The target is a killer toxin Kp4 domain-containing protein from Hypocreales.

Target sequence: MHFSSLTLFITSAAALGINCRGSFFCSLNDASMQVVHDQIGIIVAEGGGGRRFNTGQQIACSHGQQGSICAFYQSGASGTAKDAYDQIQGLLNHKCRQCGSIPTQPGNDVSKGQLTVNYVSKPCCEGDCHC

Starting minibinder sequence: QSSKTVRKIGKKLFKLARKLLGKDLLSKVIDVVNERASEGQSEAELLIQWKQIVIQFYKEKKAAEAQ

Structure prediction before any mutation:
């Protein structure tokens, strides 16, 4: 006679943490996350480190031969230019070169808020730039 | 196909699509490709979808011009 313990199996999708995913058009491009980081650094150096950005508002862009990648908050997240600067440094430390997302909340779960660098079809400004 | 081959073809398609569609229509095509992309699609599958969408938009553009 077998006594089987019913193990409660919580089947949830694994939370997606810090990652280097993005549009297919990131991989076709030579736009650079380092350039996006540098452009936000200019905002901070000019005294704008406290400027706030809401979900969907572009912060800065890198322009490549196949279009632009830009930084913006997603999933209800918001933050300052200085916050975004530090968060993109986290993506660079994670070895993202072009696109990626980093959680803004504890728990390594981008669905609870993220700072994203990704391809955009309509960048906020021309070239390598800050918005 | 290797990811280098897919990307090389993708860059060529980008240049062709920009010439055939122009910047504004190409932007719409790119948005559609990004909206339809799903987790787990290979780069080759994405390239095929992108090519199909470019062709569809080009046909619609040519039909409108011939009105």
């Amino acid at each position: 006679m077998h006594f089987s313990s019913l193990t409660l199996f919580i089947t949830s999708a694994a939370a997606l943490g810090i990652n280097c995913r993005g549009s297919f058009f990131c991989s076709l491009n030579d736009a650079s996350m380092q350039v996006v980081h540098d452009q936000i650094g200019i905002i901070v150096a000019e005294g704008g480190g406290g400027r706030r950005f809401n979900t969907g508002q572009q912060i800065a862009c890198s322009h490549g031969q196949q279009g632009s990648i830009c930084a913006f908050y997603q999933s209800g997240a918001s933050g300052t230019a200085k916050d975004a600067y530090d968060q993109i440094q986290g993506l660079l430390n994670h070895k993202c070169r072009q696109c990626g997302s980093i959680p803004t909340q504890p728990g390594n779960d981008v669905s609870k808020g993220q700072l994203t660098v990704n391809y955009v079809s309509k960048p906020c400004c021309e070239g390598d730039c800050h918005c | 196909q290797s990811s280098k081959t897919v990307r090389k073809i993708g860059k060529k398609l980008f240049k062709l699509a920009r010439k055939l569609l122009g910047k504004d229509l190409l932007s719409k095509v790119i948005d559609v490709v990004n909206e339809r992309a799903s987790e787990g699609q290979s780069e080759a599958e994405l390239l095929i979808q992108w090519k199909q969408i470019v062709i569809q938009f080009y046909k619609e553009k040519k039909a409108a011009e011939a009105q």

All structures and binding outcomes here are computed predictions, with no measurements behind them.

The K11R variant's predicted grip on the target was tighter than the starting design's. Lys11, in the binder's first helix, had rested against target Leu28. Arginine kept that contact and also reached target Gln66, probably helped by its longer side chain and broad, flat tip. This variant became the incumbent, the design on which further changes were made.

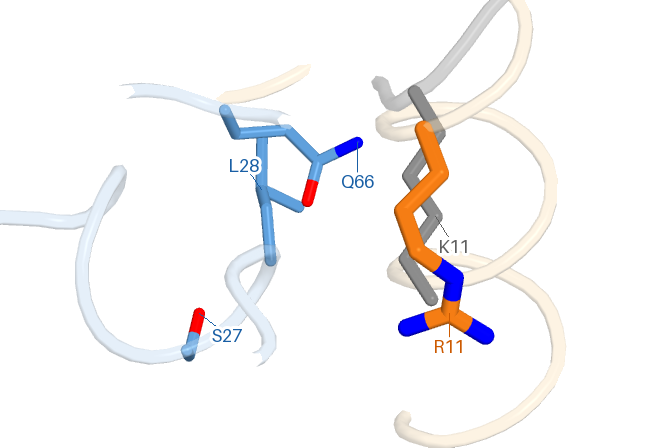
K11R beside target Ser27, Leu28 and Gln66, with the old side chain in gray, the new one in orange and target residues in blue. Only one of the repeated predictions is pictured each time, with dashes for its possible hydrogen bonds; the text counts only contacts that most of the models share.

In silico, the N34K variant's affinity declined sharply relative to the incumbent. Asn34, in the binder's second helix, had hydrogen-bonded to target Ser23 while lying against target Phe25. With lysine, the binder could not be placed reliably, which suggested that a long, positive side chain was a poor substitute for that close polar contact.

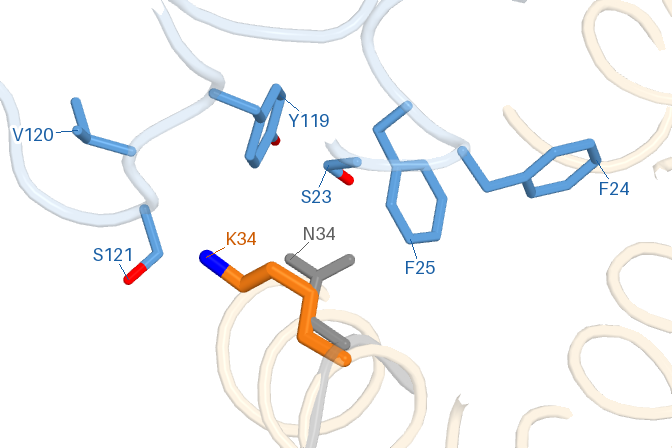
N34K laid onto the earlier pose, near target Ser23, Phe24, Phe25 and Tyr119.

With N34I, the modelled association deteriorated badly, and no dependable binding arrangement emerged. Isoleucine is close to asparagine in size, but its branched hydrocarbon side chain cannot hydrogen-bond to target Ser23. Being greasy next to target Phe25 was apparently not enough.

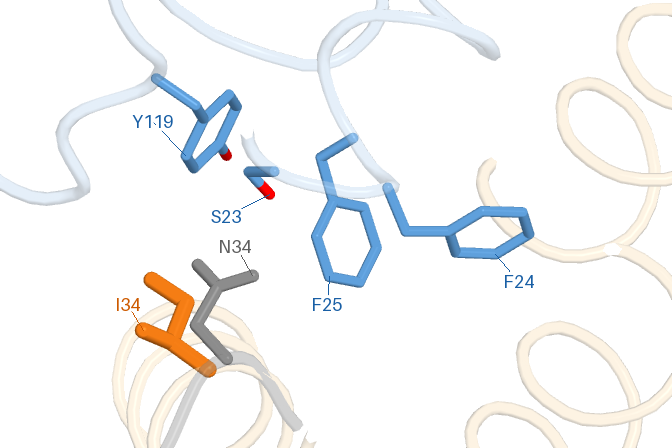
N34I laid onto the earlier pose, near target Ser23, Phe24, Phe25 and Tyr119.

In the N34R variant, the binder's predicted hold was much weaker, and its position on the target was uncertain. Arginine can donate hydrogen bonds, so its length or positive charge may have been the obstacle beside target Ser23. The incumbent kept Asn34.

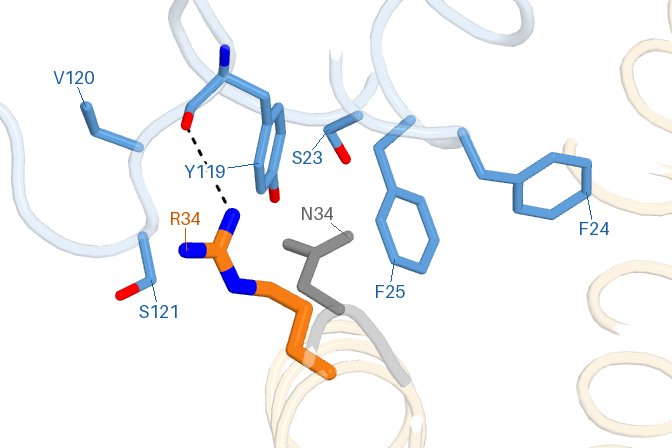
N34R near target Ser23, Phe24, Phe25 and Tyr119.

Introducing R7H raised predicted binding. In the binder's first helix, histidine touched target Ser27 and Leu28 just as arginine had, while binder Val6 and Leu47 gained contacts with target Phe24. The more compact ring may have let the helices settle closer around that phenylalanine. R7H joined K11R in the incumbent.

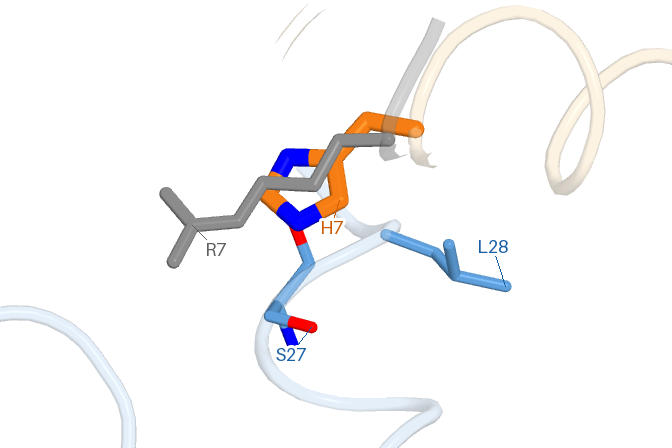
R7H beside target Ser27 and Leu28.

Given G40L, the variant was expected to fall far short of the incumbent in binding. Gly40, in the loop between the binder's second and third helices, had no consistent target contact, yet leucine left the complex poorly defined. The contacts did not explain this, though glycine can adopt loop geometries that strain other residues.

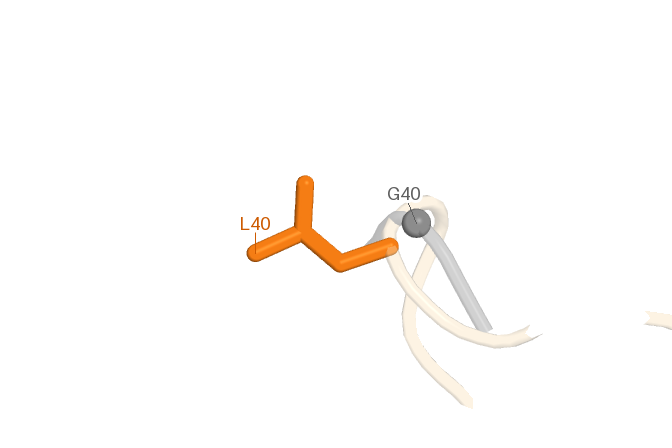
G40L laid onto the earlier pose, with no target residue close enough to be drawn.

The F14Q+L46A variant's computed grip was far looser than before. Binder Phe14, in the first helix, had leaned on target Phe25 and Gln66, and binder Leu46, in the third, on target Phe24. No reliable placement remained. Both changes removed hydrophobic surface, so this variant alone could not apportion the blame.

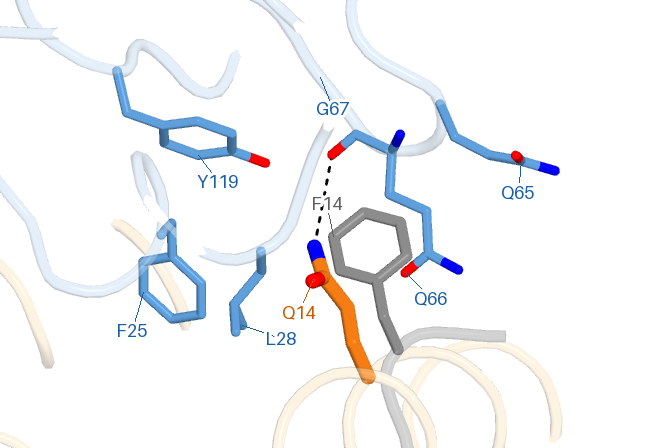
The F14Q change near target Phe25, Leu28, Gln66 and Tyr119.

In silico, the E39Y variant's affinity dropped steeply. Binder Glu39, a loop residue, had formed a salt bridge with target Arg21 in the starting design. Tyrosine has no negative charge to offer that arginine, which may be why the binder no longer settled convincingly on the target.

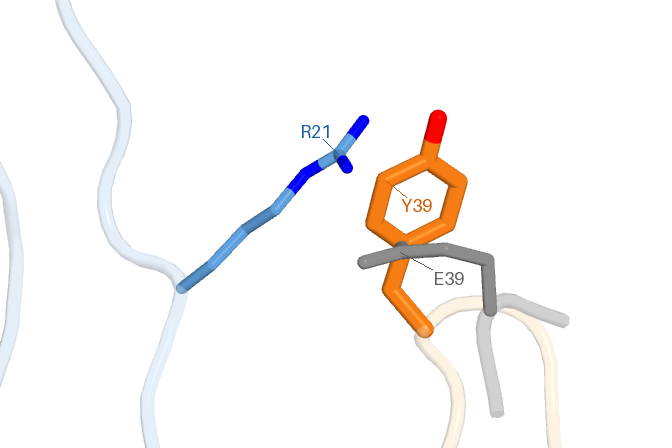
E39Y laid onto the earlier pose, near target Arg21.

With F14I+L46V, the predicted association worsened greatly, and the binding mode became unclear. Both binder positions stayed hydrophobic, but the replacements were smaller and branched next to the backbone. They may have reached target Phe25 and Phe24 less well, or suited their helices poorly.

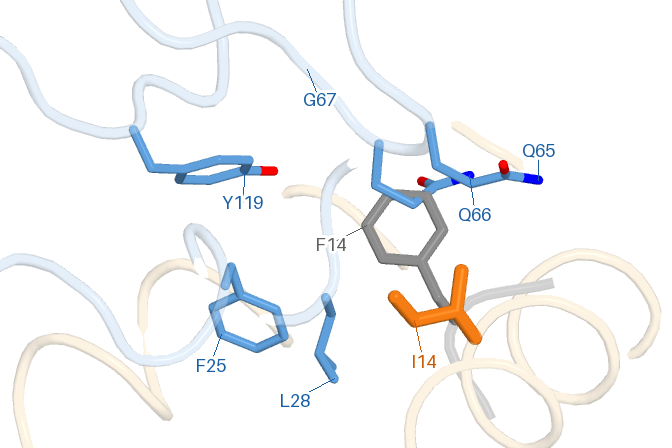
The F14I change near target Phe25, Leu28, Gln66 and Tyr119.

In the F14L variant, the modelled hold was much weaker. Leucine still met target Phe25 but lost target Gln66. Elsewhere, binder Asp31 and Glu43 lost their hydrogen bonds to target Ser121 and Ser27, respectively, and binder Asn34 parted from target Phe25. New contacts, including a salt bridge from binder Asp24 to target Lys122, did not compensate. An aromatic ring at position 14 seemed to help seat the wider interface.

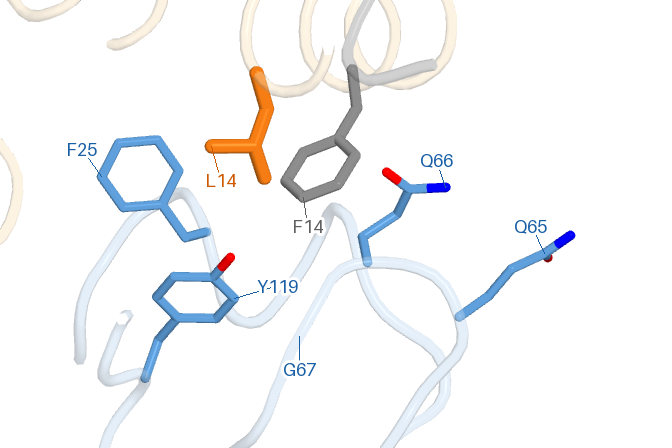
F14L near target Phe25, Gln65, Gln66 and Tyr119.

Introducing N34Y+E43T greatly lowered predicted binding and left no trustworthy arrangement. A bulky ring replaced the binder asparagine that bonded to target Ser23. In the third helix, a short threonine replaced the glutamate that touched target Phe24 and hydrogen-bonded to target Ser27. Either change could have been responsible.

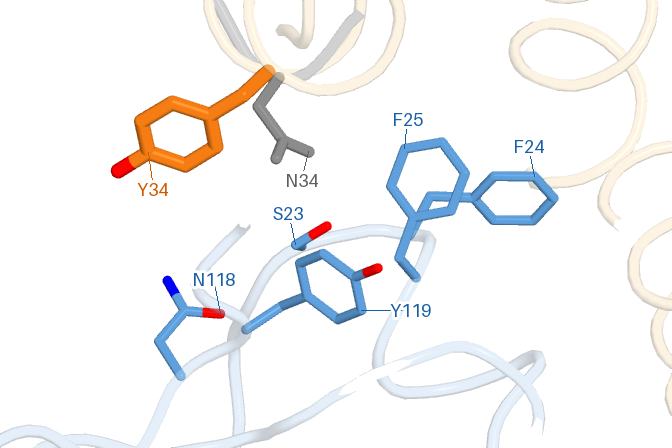
The N34Y change laid onto the earlier pose, near target Ser23, Phe24, Phe25 and Tyr119.

Given D31S+E39D+L46F, the variant was expected to bind far less well than the incumbent, and its placement was unresolved. The first two changes shortened the binder's partners for target Ser121 and Arg21, while the third added bulk beside target Phe24. Lost reach and crowding were both plausible causes.

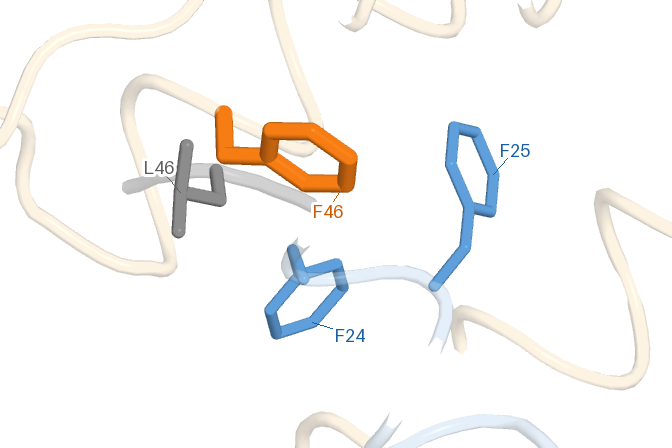
The L46F change beside target Phe24 and Phe25.

The R11L variant's predicted grip was much looser, with no clear seat on the target. Binder Arg11 had spanned target Leu28 and Gln66. Leucine might suit the former, but it probably lacked the length and polar tip to engage both well.

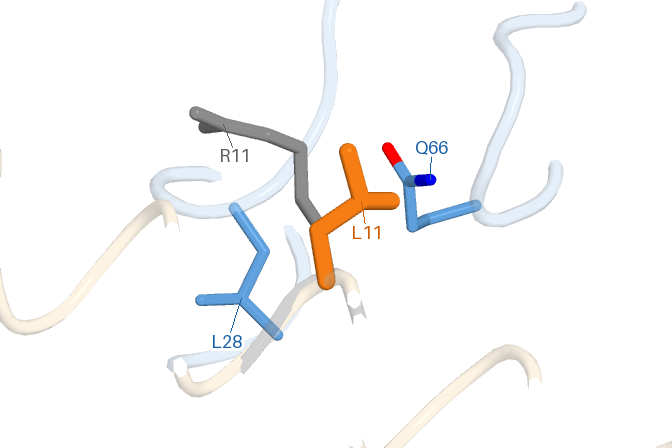
R11L laid onto the earlier pose, beside target Leu28 and Gln66.

In silico, the I30T+W50F variant's affinity improved over the incumbent. In the binder's second helix, Thr30 kept isoleucine's contacts with target Phe25 and Tyr119 and added a hydrogen bond to that tyrosine. In the third helix, Phe50 touched only target Phe25, where tryptophan had also met target Phe24 and Leu28. Binder Ser27 gained a hydrogen bond to the backbone of target Ser121. Threonine's mix of methyl and hydroxyl groups plausibly suited tyrosine, but neither change was tested alone. Both were carried forward.

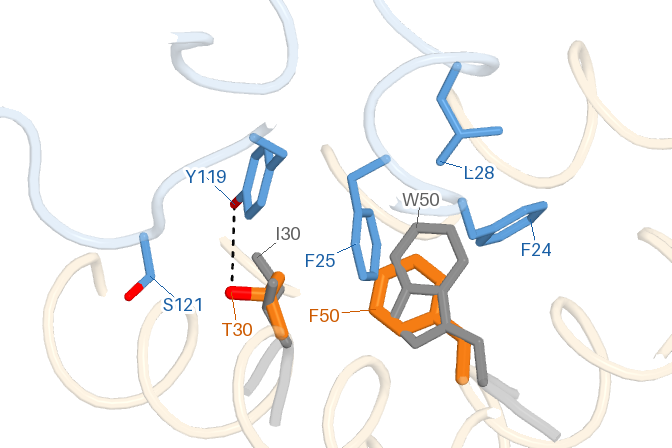
I30T+W50F among target Phe24, Phe25, Leu28, Tyr119 and Ser121.

With G10M+R11L, the modelled association deteriorated severely. Binder Gly10, in the first helix, had only grazed target Leu28. Methionine pressed against target Phe24 and Gln66, while binder Leu11 merely brushed target Gln65 and Gln66. The binder shifted, its Arg18 losing a hydrogen bond to the backbone of target Gln65 and its Glu43 leaving target Phe24 and Ser27. Methionine may have acted as a wedge, although R11L had already been damaging alone.

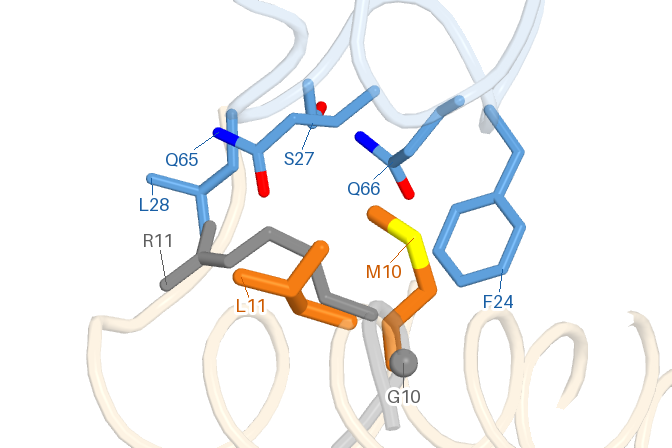
G10M+R11L near target Phe24, Ser27, Leu28, Gln65 and Gln66.

In the F14Q variant, the predicted hold was far weaker, and the binder could not be positioned with confidence. This time binder Leu46 was intact, so replacing the ring next to target Phe25 and Gln66 with a flexible, polar side chain was enough to cause the loss.

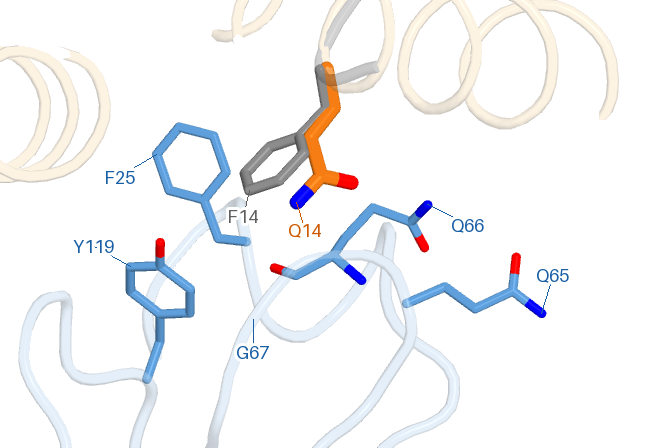
F14Q laid onto the earlier pose, near target Phe25, Gln65, Gln66 and Tyr119.

Introducing R11H+K23N+S27G lowered computed binding by a wide margin. Binder His11 stayed against target Leu28 and hydrogen-bonded to its backbone, but lost target Gln66. In the binder's second helix, Asn23 gave up lysine's salt bridge to target Glu126, and Gly27 only skimmed target Ser121, where serine had made a hydrogen bond. Together, these losses apparently outweighed the new bond.

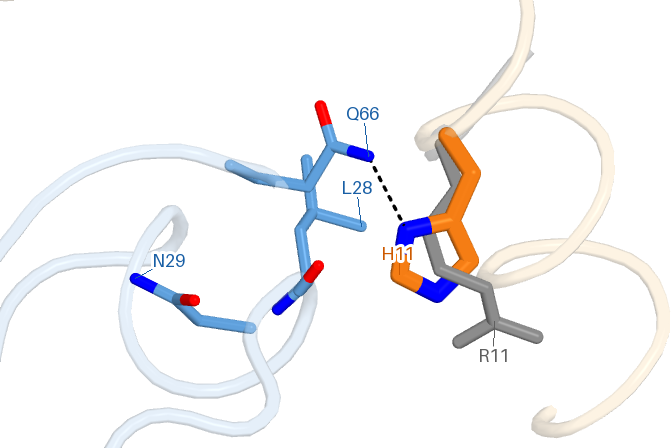
The R11H change beside target Leu28, Asn29 and Gln66.

Given F14Y, the variant was expected to roughly equal the incumbent in binding. Tyrosine preserved the contacts with target Phe25 and Gln66, supporting the idea that the aromatic ring was what mattered. Its hydroxyl brought no evident benefit, and the incumbent kept Phe14.

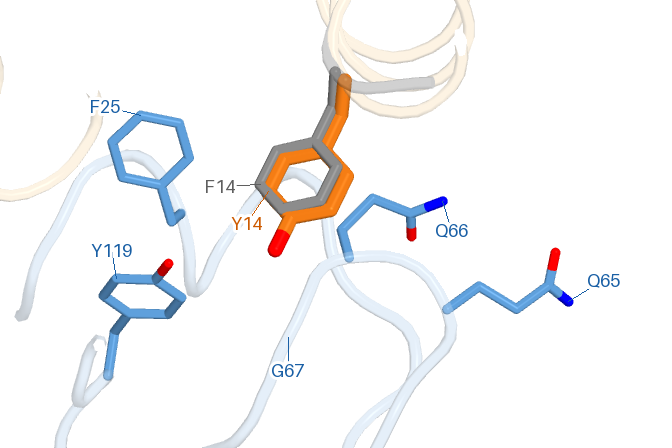
F14Y near target Phe25, Gln65, Gln66 and Tyr119.

The I9E+S27A+N34D variant's predicted grip was tighter than before. Position 9, in the binder's first helix, had no lasting target contact as either residue. Binder Ala27 traded a hydrogen bond for simple packing against target Ser121, and binder Asp34 kept both the bond to target Ser23 and the contact with target Phe25. Unlike the earlier replacements there, aspartate retains asparagine's shape and a similarly placed oxygen. Alanine may also have steadied its helix, but the contacts did not reveal the source of the gain. All three changes were kept.

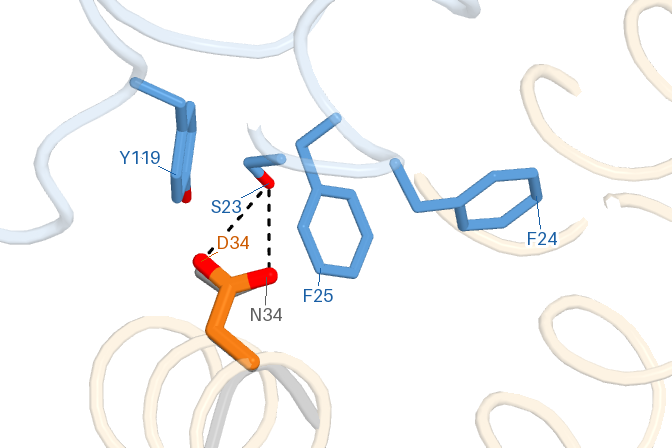
The N34D change near target Ser23, Phe24, Phe25 and Tyr119.

That variant was the best overall. It carried R7H+I9E+K11R+S27A+I30T+N34D+W50F and was predicted to bind far better than the starting design.

Final sequence: QSSKTVHKEGRKLFKLARKLLGKDLLAKVTDVVDERASEGQSEAELLIQFKQIVIQFYKEKKAAEAQ

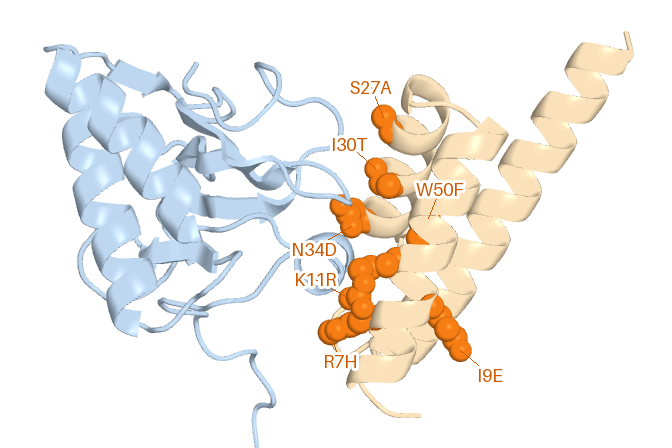
The final complex, with the target in pale blue, the binder in pale orange and side chains that differ from the start as orange spheres.

Against this target, the predictions favor a binder that surrounds target Phe24 and Phe25 with mostly hydrophobic side chains. In the final model, binder Val6, Leu46 and Leu47 met the first ring, binder Phe14, Thr30 and Val33 met the second, and binder Phe50 touched both. Position 14 did best with an aromatic residue, either phenylalanine or tyrosine.

Around that core, the predictions favor polar side chains of suitable length. On the binder, that means histidine at 7 beside target Ser27, arginine at 11 spanning target Leu28 and Gln66, and a short aspartate or asparagine at 34 for target Ser23. Hydrogen bonds from binder Arg18, Thr30, Asp31 and Glu43 to target Gln65, Tyr119, Ser121 and Ser27, respectively, completed the rim.

The predictions argue against removing the binder's ring at 14, placing leucine at 11, putting long, positive or greasy residues at 34, or swapping loop residues Glu39 and Gly40 for bulky hydrophobic ones. Keeping binder Gly10, Glu43 and Leu46 also looks prudent, though those were only ever changed alongside other positions.